# Designing a minibinder for an Fe-S metabolism associated domain

The target is an Actinomycetes protein of the Fe-S metabolism associated domain subfamily, possibly represented here by a single domain.

Target sequence: MPPSIPLALAEIIDDFQALEEKERLQLLLEFSRTLPPLPDRLANHLELLEQVVECQSPLFLTIEKADDGAVQLFFSAPAEAPTTRGFASVLYEGLNGRSVAEILAVPDDMPENSV

Starting binder sequence: NALKRFIKIIETLFEMVFNYNMNHLAFVIKLILVRGDPKIKEKIKKKFKKYKKRFLKKFKKILKKLQ

In silico complex, binder last:
């Protein structure tokens, strides 16, 4: 197990790497459907979220730190952008609840089988 | 056979774009986490810029195989 990638995220990456490209898109769309909705306190106050300007589709994000230091991720993306929502959901499932140090340790070029 | 090579190239390009999108969003998460520390923020930006440059170089090289 690589020490720089949380186990949950590593397992998701492995699941994607085991699939052919058509199946990878289908799995990404499944993740899109499971992205948790914003809690009411954030959904009613979207000015508290930041837009990810580098994304071609609207993606909003804010991050909170729980009392025990666990990072809490909050995403909002429209249903019309399912791939963007899918990537947000993958990172939510892989990183939510991890520490700042664990998240900062994730490499920029997360492992993949190369061709 | 030429058809198999073409399909393989397309699959490689798709995989590369998929991984880039995931890594880019992870990069944005990191920037938000460290927005209070300009030195760490600049280190993260610099590392990702190097990754992005390598990605674009490799992507363009593989894309030329379709020509």
């Amino acid at each position: 197990m690589p020490p720089s990638i949380p186990l949950a995220l590593a397992e998701i990456i492995d699941d994607f790497q085991a699939l052919e490209e058509k199946e990878r898109l289908q799995l990404l769309l499944e993740f899109s459907r499971t992205l948790p909705p914003l809690p009411d306190r954030l959904a009613n106050h979207l000015e508290l979220l930041e837009q990810v300007v580098e994304c071609q589709s609207p993606l909003f994000l804010t991050i909170e730190k729980a009392d025990d230091g666990a990072v809490q991720l909050f995403f909002s993306a429209p249903a019309e952008a399912p791939t963007t929502r899918g990537f947000a959901s993958v990172l939510y499932e892989g990183l939510n609840g991890r520490s700042v140090a664990e998240i900062l340790a994730v490499p920029d070029d997360m492992p993949e089988n190369s061709v | 056979n030429a058809l198999k090579r073409f399909i393989k190239i397309i699959e490689t390009l798709f995989e590369m774009v998929f991984n880039y999108n995931m890594n880019h969003l992870a990069f944005v998460i990191k920037l938000i986490l460290v927005r209070g520390d300009p030195k760490i923020k600049e280190k993260i930006k610099k590392k990702f810029k190097k990754y992005k440059k390598r990605f674009l170089k490799k992507f363009k090289k593989i894309l030329k195989k379709l020509q």

All structures and effects on binding described here were inferred by computation, not observed in experiments.

## Helix 1 against the target's strands

Round 1 made the change I32L in the binder's first helix, where I32 packed against the target's strand residues L61 and I63. It was predicted to be harmless. Leucine kept L61 and traded I63 for target E50, suggesting that either branched, nonpolar side chain could cover this spot. The starting design remained the current lead.

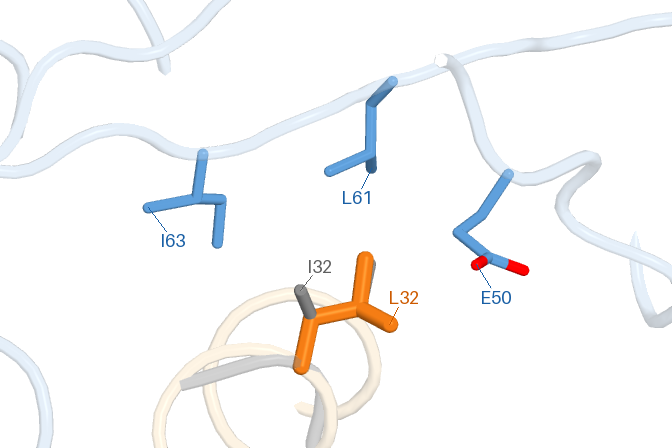
I32L beside target E50, L61 and I63, with the old side chain in gray, the new one in orange and target residues in blue. Throughout, dashed lines are the polar contacts of just the one model drawn; the text counts only contacts that most of the models share.

Round 2 tried L25M, at a binder leucine nestled among target L59, F75, F87, A88 and L91. The modelled interface was about as good as before, and the change was not kept. Methionine touched all of these except F75, while binder L33 gained target V100 and L104. A flexible nonpolar chain could apparently fill the pocket adequately.

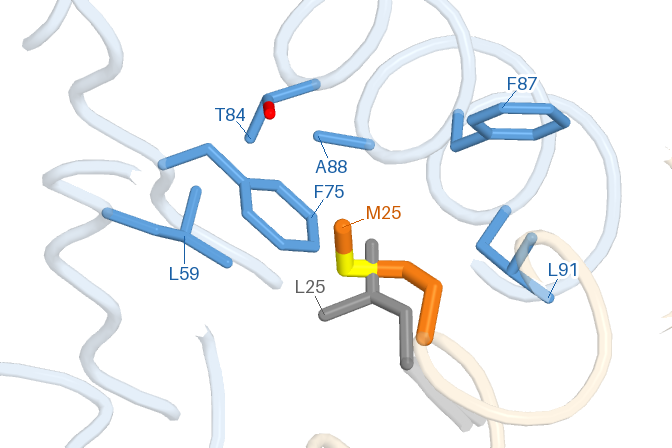
L25M among target L59, F75, T84, F87, A88 and L91.

## The acidic edges

Round 3 combined K47I and R54K in the binder's second helix, where K47 grazed target D108 and R54 grazed target D109. The pair was predicted to weaken binding greatly and was dropped. I47 packed against D108, K54 found no stable partner, and binder N23 lost its hydrogen bond to the D108 backbone. Removing a positive charge near an aspartate was a plausible cause, though the two changes were not separated.

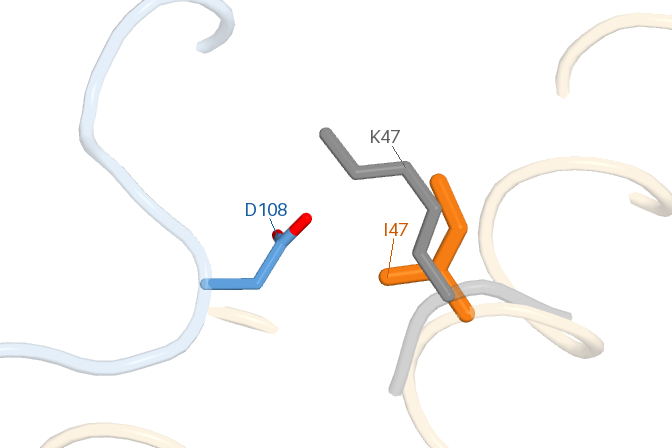
K47I next to target D108.

In round 4, F14M and K47L replaced a binder phenylalanine resting on target E21 and the lysine at the fringe of target D108. This variant was predicted to bind worse and was set aside. Both new residues kept the old contacts, so these offered no explanation, although position 47 had again lost its charge.

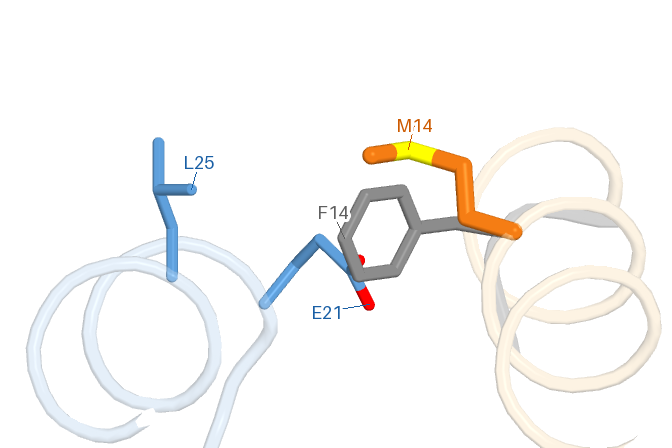
F14M with target E21 and L25.

Round 5 reversed a charge with E11K, at a helix 1 glutamate lying against target E21. The modelled interface improved, and this variant became the current lead. K11 still touched E21 and formed a salt bridge with target E20, while binder F14 gained target R24 and binder A26 gained target L91. A positive side chain probably suited these two glutamates better than a third negative one.

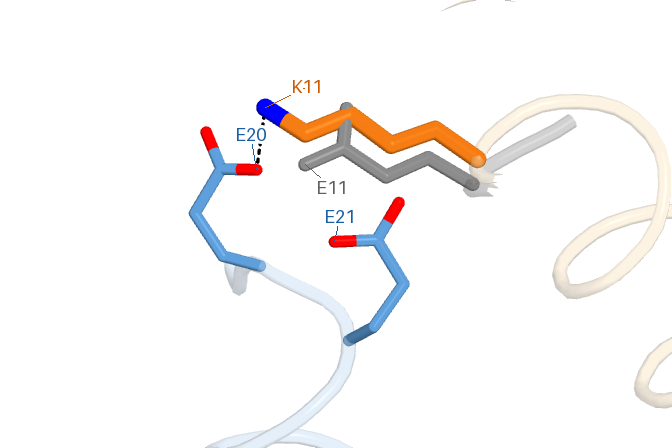
E11K near target E20 and E21.

Round 6 introduced K30I. Binder K30 packed against target L104 and V106, hydrogen-bonded to the V106 backbone and formed a salt bridge with target D108. The change was predicted to be very harmful and was rejected. The variant could not be placed reliably on the target, leaving its contacts unknown. Lysine likely mattered because it paired a long hydrocarbon stem with a charged tip, and isoleucine could supply neither that reach nor the polar bonds.

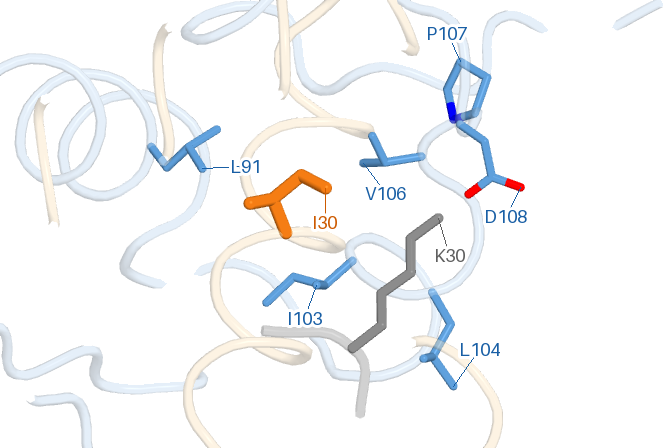
K30I, laid onto the earlier design's pose, with target L91, I103, L104, V106, P107 and D108.

## Around target F87

Round 7 added a hydroxyl with F18Y, where the binder's ring packed against target F16, L28 and F87. Predicted binding became much worse, so the current lead stood. Tyrosine kept F87, touched target R24 and hydrogen-bonded to the backbone of target L25, but left F16 and L28. The binder's K11 salt bridge and F14 contact with R24 also disappeared. The longer side chain may have fitted only by displacing its neighbours.

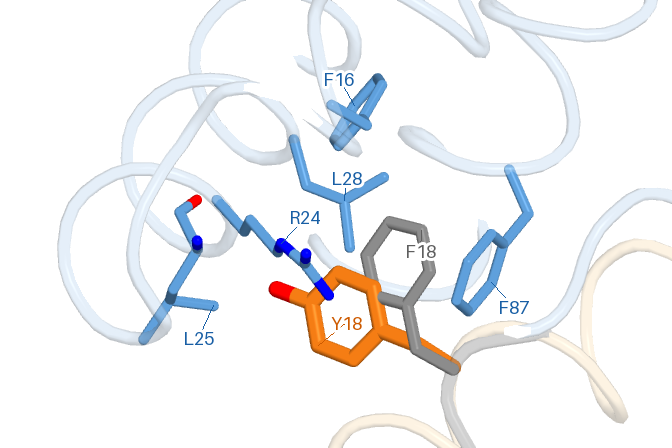
F18Y among target F16, R24, L25, L28 and F87.

Round 8 returned to L25M, now alongside K11, with the binder's leucine still contacting target L59, F75, F87, A88 and L91. The change was again predicted to leave binding about the same and was not adopted. Methionine once more missed F75, and binder A26 lost target L91. The pocket seemed to accept either residue.

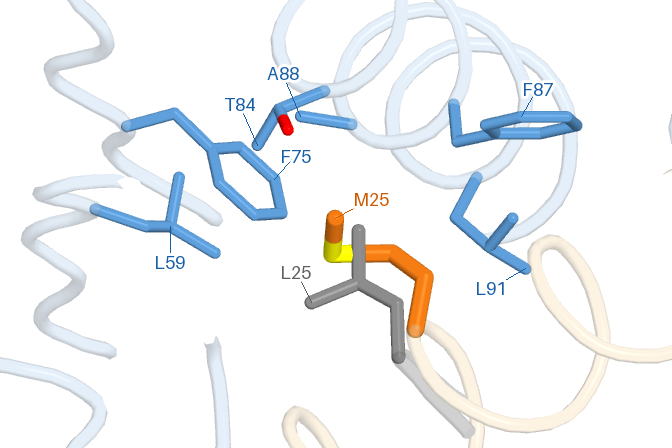
L25M with target L59, F75, T84, F87, A88 and L91.

Round 9 shrank two binder residues through F14N and F18V. F14 had touched target E21 and R24, and F18 target F16, L28 and F87. Together they were predicted to be harmless, and the current lead was retained. N14 only brushed E21, while V18 touched F87 and target V115. Binder N19 gained a hydrogen bond to the backbone of target M110, and binder M22 exchanged target I13 for V115. These new contacts may have offset the loss of both rings and of the K11 salt bridge.

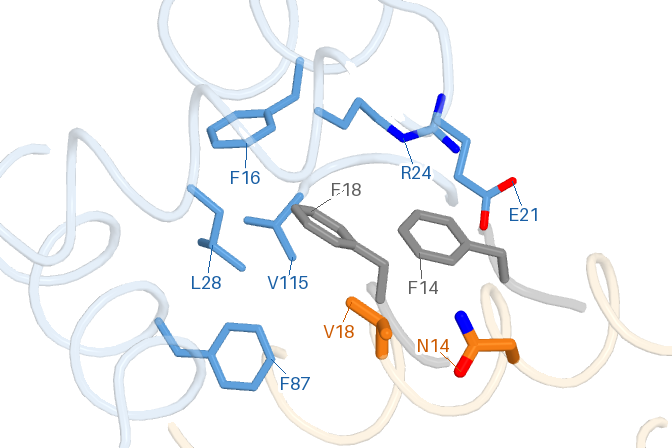
F18V and F14N with target F16, E21, R24, L28, F87 and V115.

Round 10 tested M22F, at a binder methionine packed against target I13, F87 and M110. The modelled interface deteriorated sharply, and the change was discarded. Phenylalanine kept all three partners and added target L9, V90 and L91, but binder F14 lost target R24 and binder F48 lost target D108. Despite its extra contacts, the rigid ring may have wedged the binder out of its preferred seat.

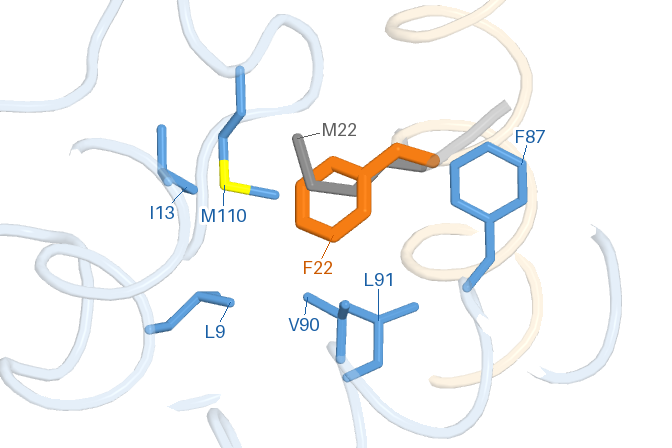
M22F among target L9, I13, F87, V90, L91 and M110.

## The target's D108 loop and the rim of the site

Round 11 made F48Y in helix 2, where the binder's phenylalanine lay against target D108. Binding was predicted to be essentially unchanged, and F48 stayed. Tyrosine made the same contact, and its hydroxyl apparently added nothing useful.

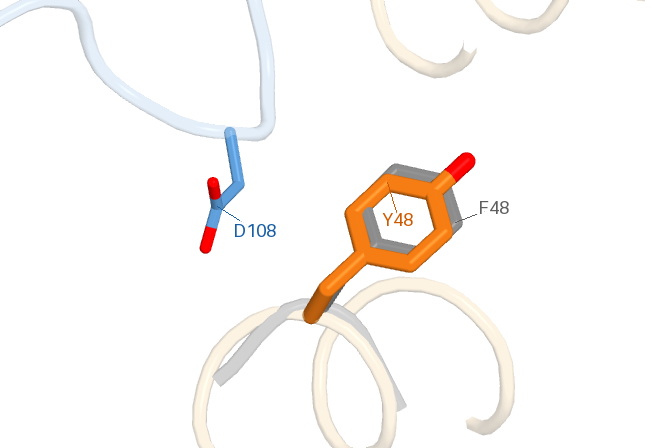
F48Y beside target D108.

Round 12 paired N19A with I32K. Binder N19 touched target P111, and binder I32 covered target L61 and I63. The pair was predicted to weaken binding and was not carried forward. A19 touched target E112, while K32 kept L61, lost I63 and formed a salt bridge with target E50. The K11 salt bridge and the target contacts of binder F14 with R24 and F48 with D108 were lost. A charge beside nonpolar strand residues may have been costly, but so may the removal of the asparagine's amide.

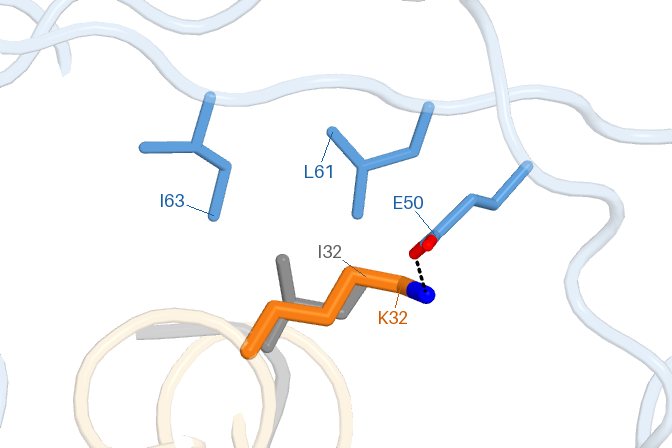
I32K with target E50, L61 and I63.

In round 13, K47M alone replaced the binder lysine that lightly touched target D108. The variant was predicted to bind far worse and was dropped. Methionine made equally faint contact, and binder F14 lost target R24. Because methionine resembles lysine in shape but is neutral, this pointed to the charge, which can attract an acidic loop without close packing.

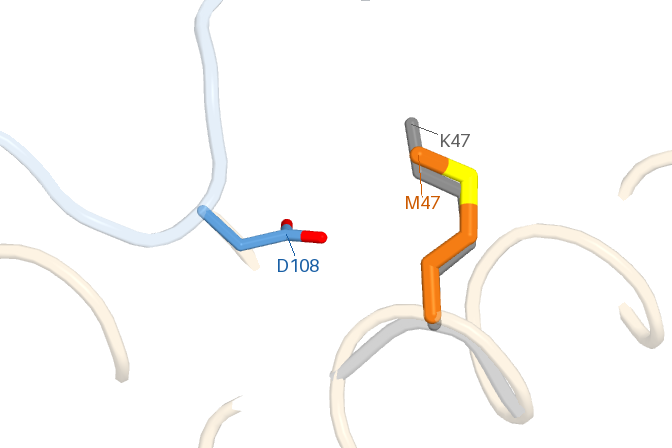
K47M near target D108.

Round 14 combined K47L with K58P in helix 2, replacing the lysine near target D108 and another that formed a salt bridge with target E112. Predicted binding weakened severely, and neither change was kept. No dependable bound arrangement emerged, so any explanation was tentative. Two positive charges had been removed, and proline may also have disrupted the helix.

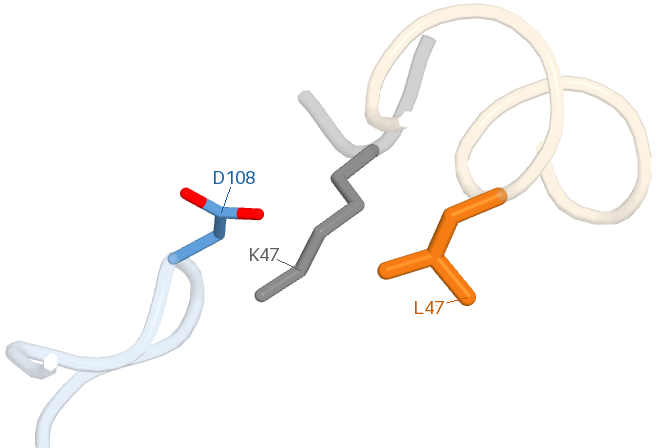
K47L, laid onto the earlier design's pose, near target D108.

Round 15 brought together E15Y and V34L in helix 1. In the current lead, E15 made only glancing contact with target R24, and V34 packed against target L104. The combination was predicted to be very harmful and was rejected. Y15 packed against R24 and hydrogen-bonded to target Q17, and L34 kept L104. However, binder N23, F48 and Y51 all lost interactions with target D108. Added bulk at either position may have eased the binder away from that loop.

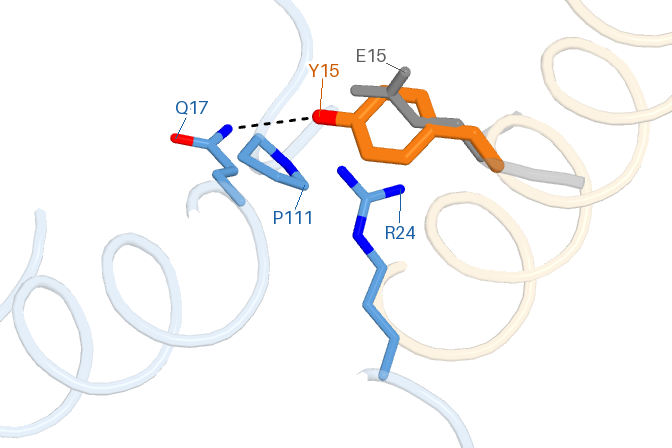
E15Y with target Q17, R24 and P111.

Round 16 made F18N and K47R, replacing the binder's ring against target F16, L28 and F87 and its lysine at the edge of target D108. The pair was predicted to strengthen binding and, together with K11, became the current lead. R47 packed against D108 and formed a salt bridge with it, while N18 kept only F87. Binder N19 gained target E112 and hydrogen bonds to the backbones of target M110 and S114.

Arginine's reach and the room freed at position 18 could both have helped, and neither was tested alone. Binder K11 lost target E20 and E21, and binder F14 also left E21, so those contacts appeared dispensable.

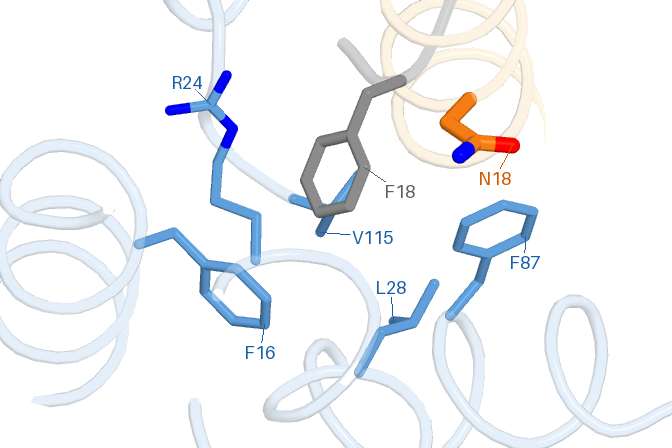
F18N with target F16, R24, L28, F87 and V115.

## The middle of helix 1

Round 17 introduced H24F and L25F. Binder H24 packed against and hydrogen-bonded to target E54, while binder L25 filled the pocket of target L59, F75, F87, A88 and L91. The modelled interface deteriorated greatly, and the current lead stood. The binder shifted position, leaving F24 without a lasting partner and F25 against target F16. Binder N19 lost E112 and its backbone bonds to target P111 and S114. A ring too bulky for the pocket, the lost bond to E54, or both may have driven the shift.

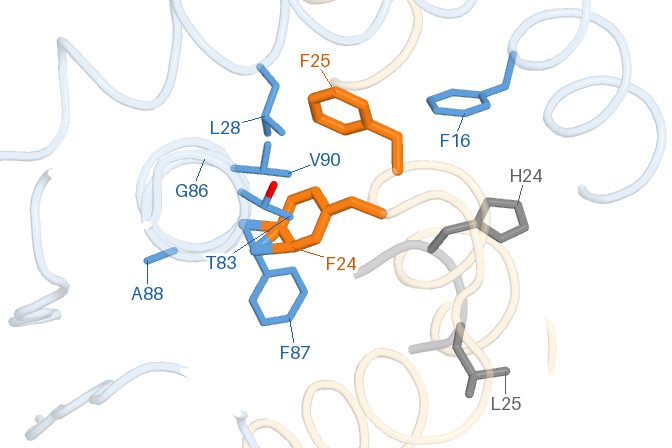
L25F and H24F, with the old binder laid onto the new pose, near target F16, L28, T83, G86, F87, A88 and V90.

Round 18 coupled M22F with L33A. Binder M22 now touched target L91, M110, S114 and V115, and binder L33 touched target I63, V71 and I103. This variant was predicted to bind much worse and was discarded. Its placement was too uncertain to assign contacts. M22F had already been unfavorable alone, so the cost of trimming L33 could not be judged, though alanine would probably leave a gap.

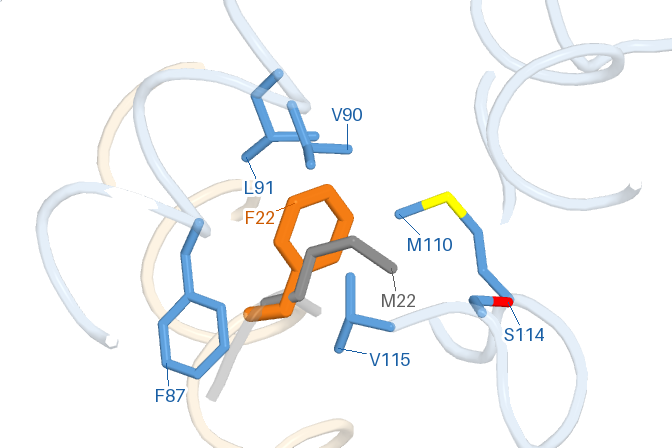
M22F, laid onto the earlier design's pose, with target F87, V90, L91, M110, S114 and V115.

## What this target wants from a binder

The best design came from round 16 and carried E11K, F18N and K47R. It was predicted to bind far better than the starting design, with a confidently modelled interface.

Final binder sequence: NALKRFIKIIKTLFEMVNNYNMNHLAFVIKLILVRGDPKIKEKIKKRFKKYKKRFLKKFKKILKKLQ

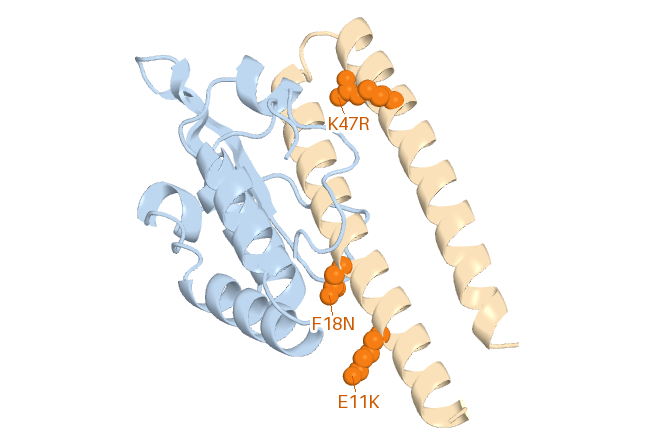
The whole final complex, with the target in pale blue, the binder in pale orange and side chains that differ from the start as orange spheres.

The predictions favored a nonpolar face on helix 1, with binder M22, L25, I29, I32 and L33 covering the target surface around L59, L61, I63, F87 and L91. Methionine suited position 22, leucine or methionine position 25, and isoleucine or leucine position 32. Position 18 accepted smaller residues, at least alongside other changes.

Around that core, the predictions favored positive charge facing the target's acids. Binder K30 and a lysine or arginine at 47 served target D108, while R54, K58 and R35 paired with target D109, E112 and E50. Lysine was preferred to glutamate at 11, although its salt bridge did not persist. Binder N19 and N23 supplied hydrogen bonds to the target's loop backbone, and H24 bonded to target E54.

The predictions argued most clearly against nonpolar replacements at 30 or 47, phenylalanine at 22 and tyrosine at 18. From combined changes only, they also cautioned against rings at 15, 24 and 25, lysine at 32 and proline in helix 2. Overall, they favored a snug core and intact charge pairing with the D108 loop over extra bulk.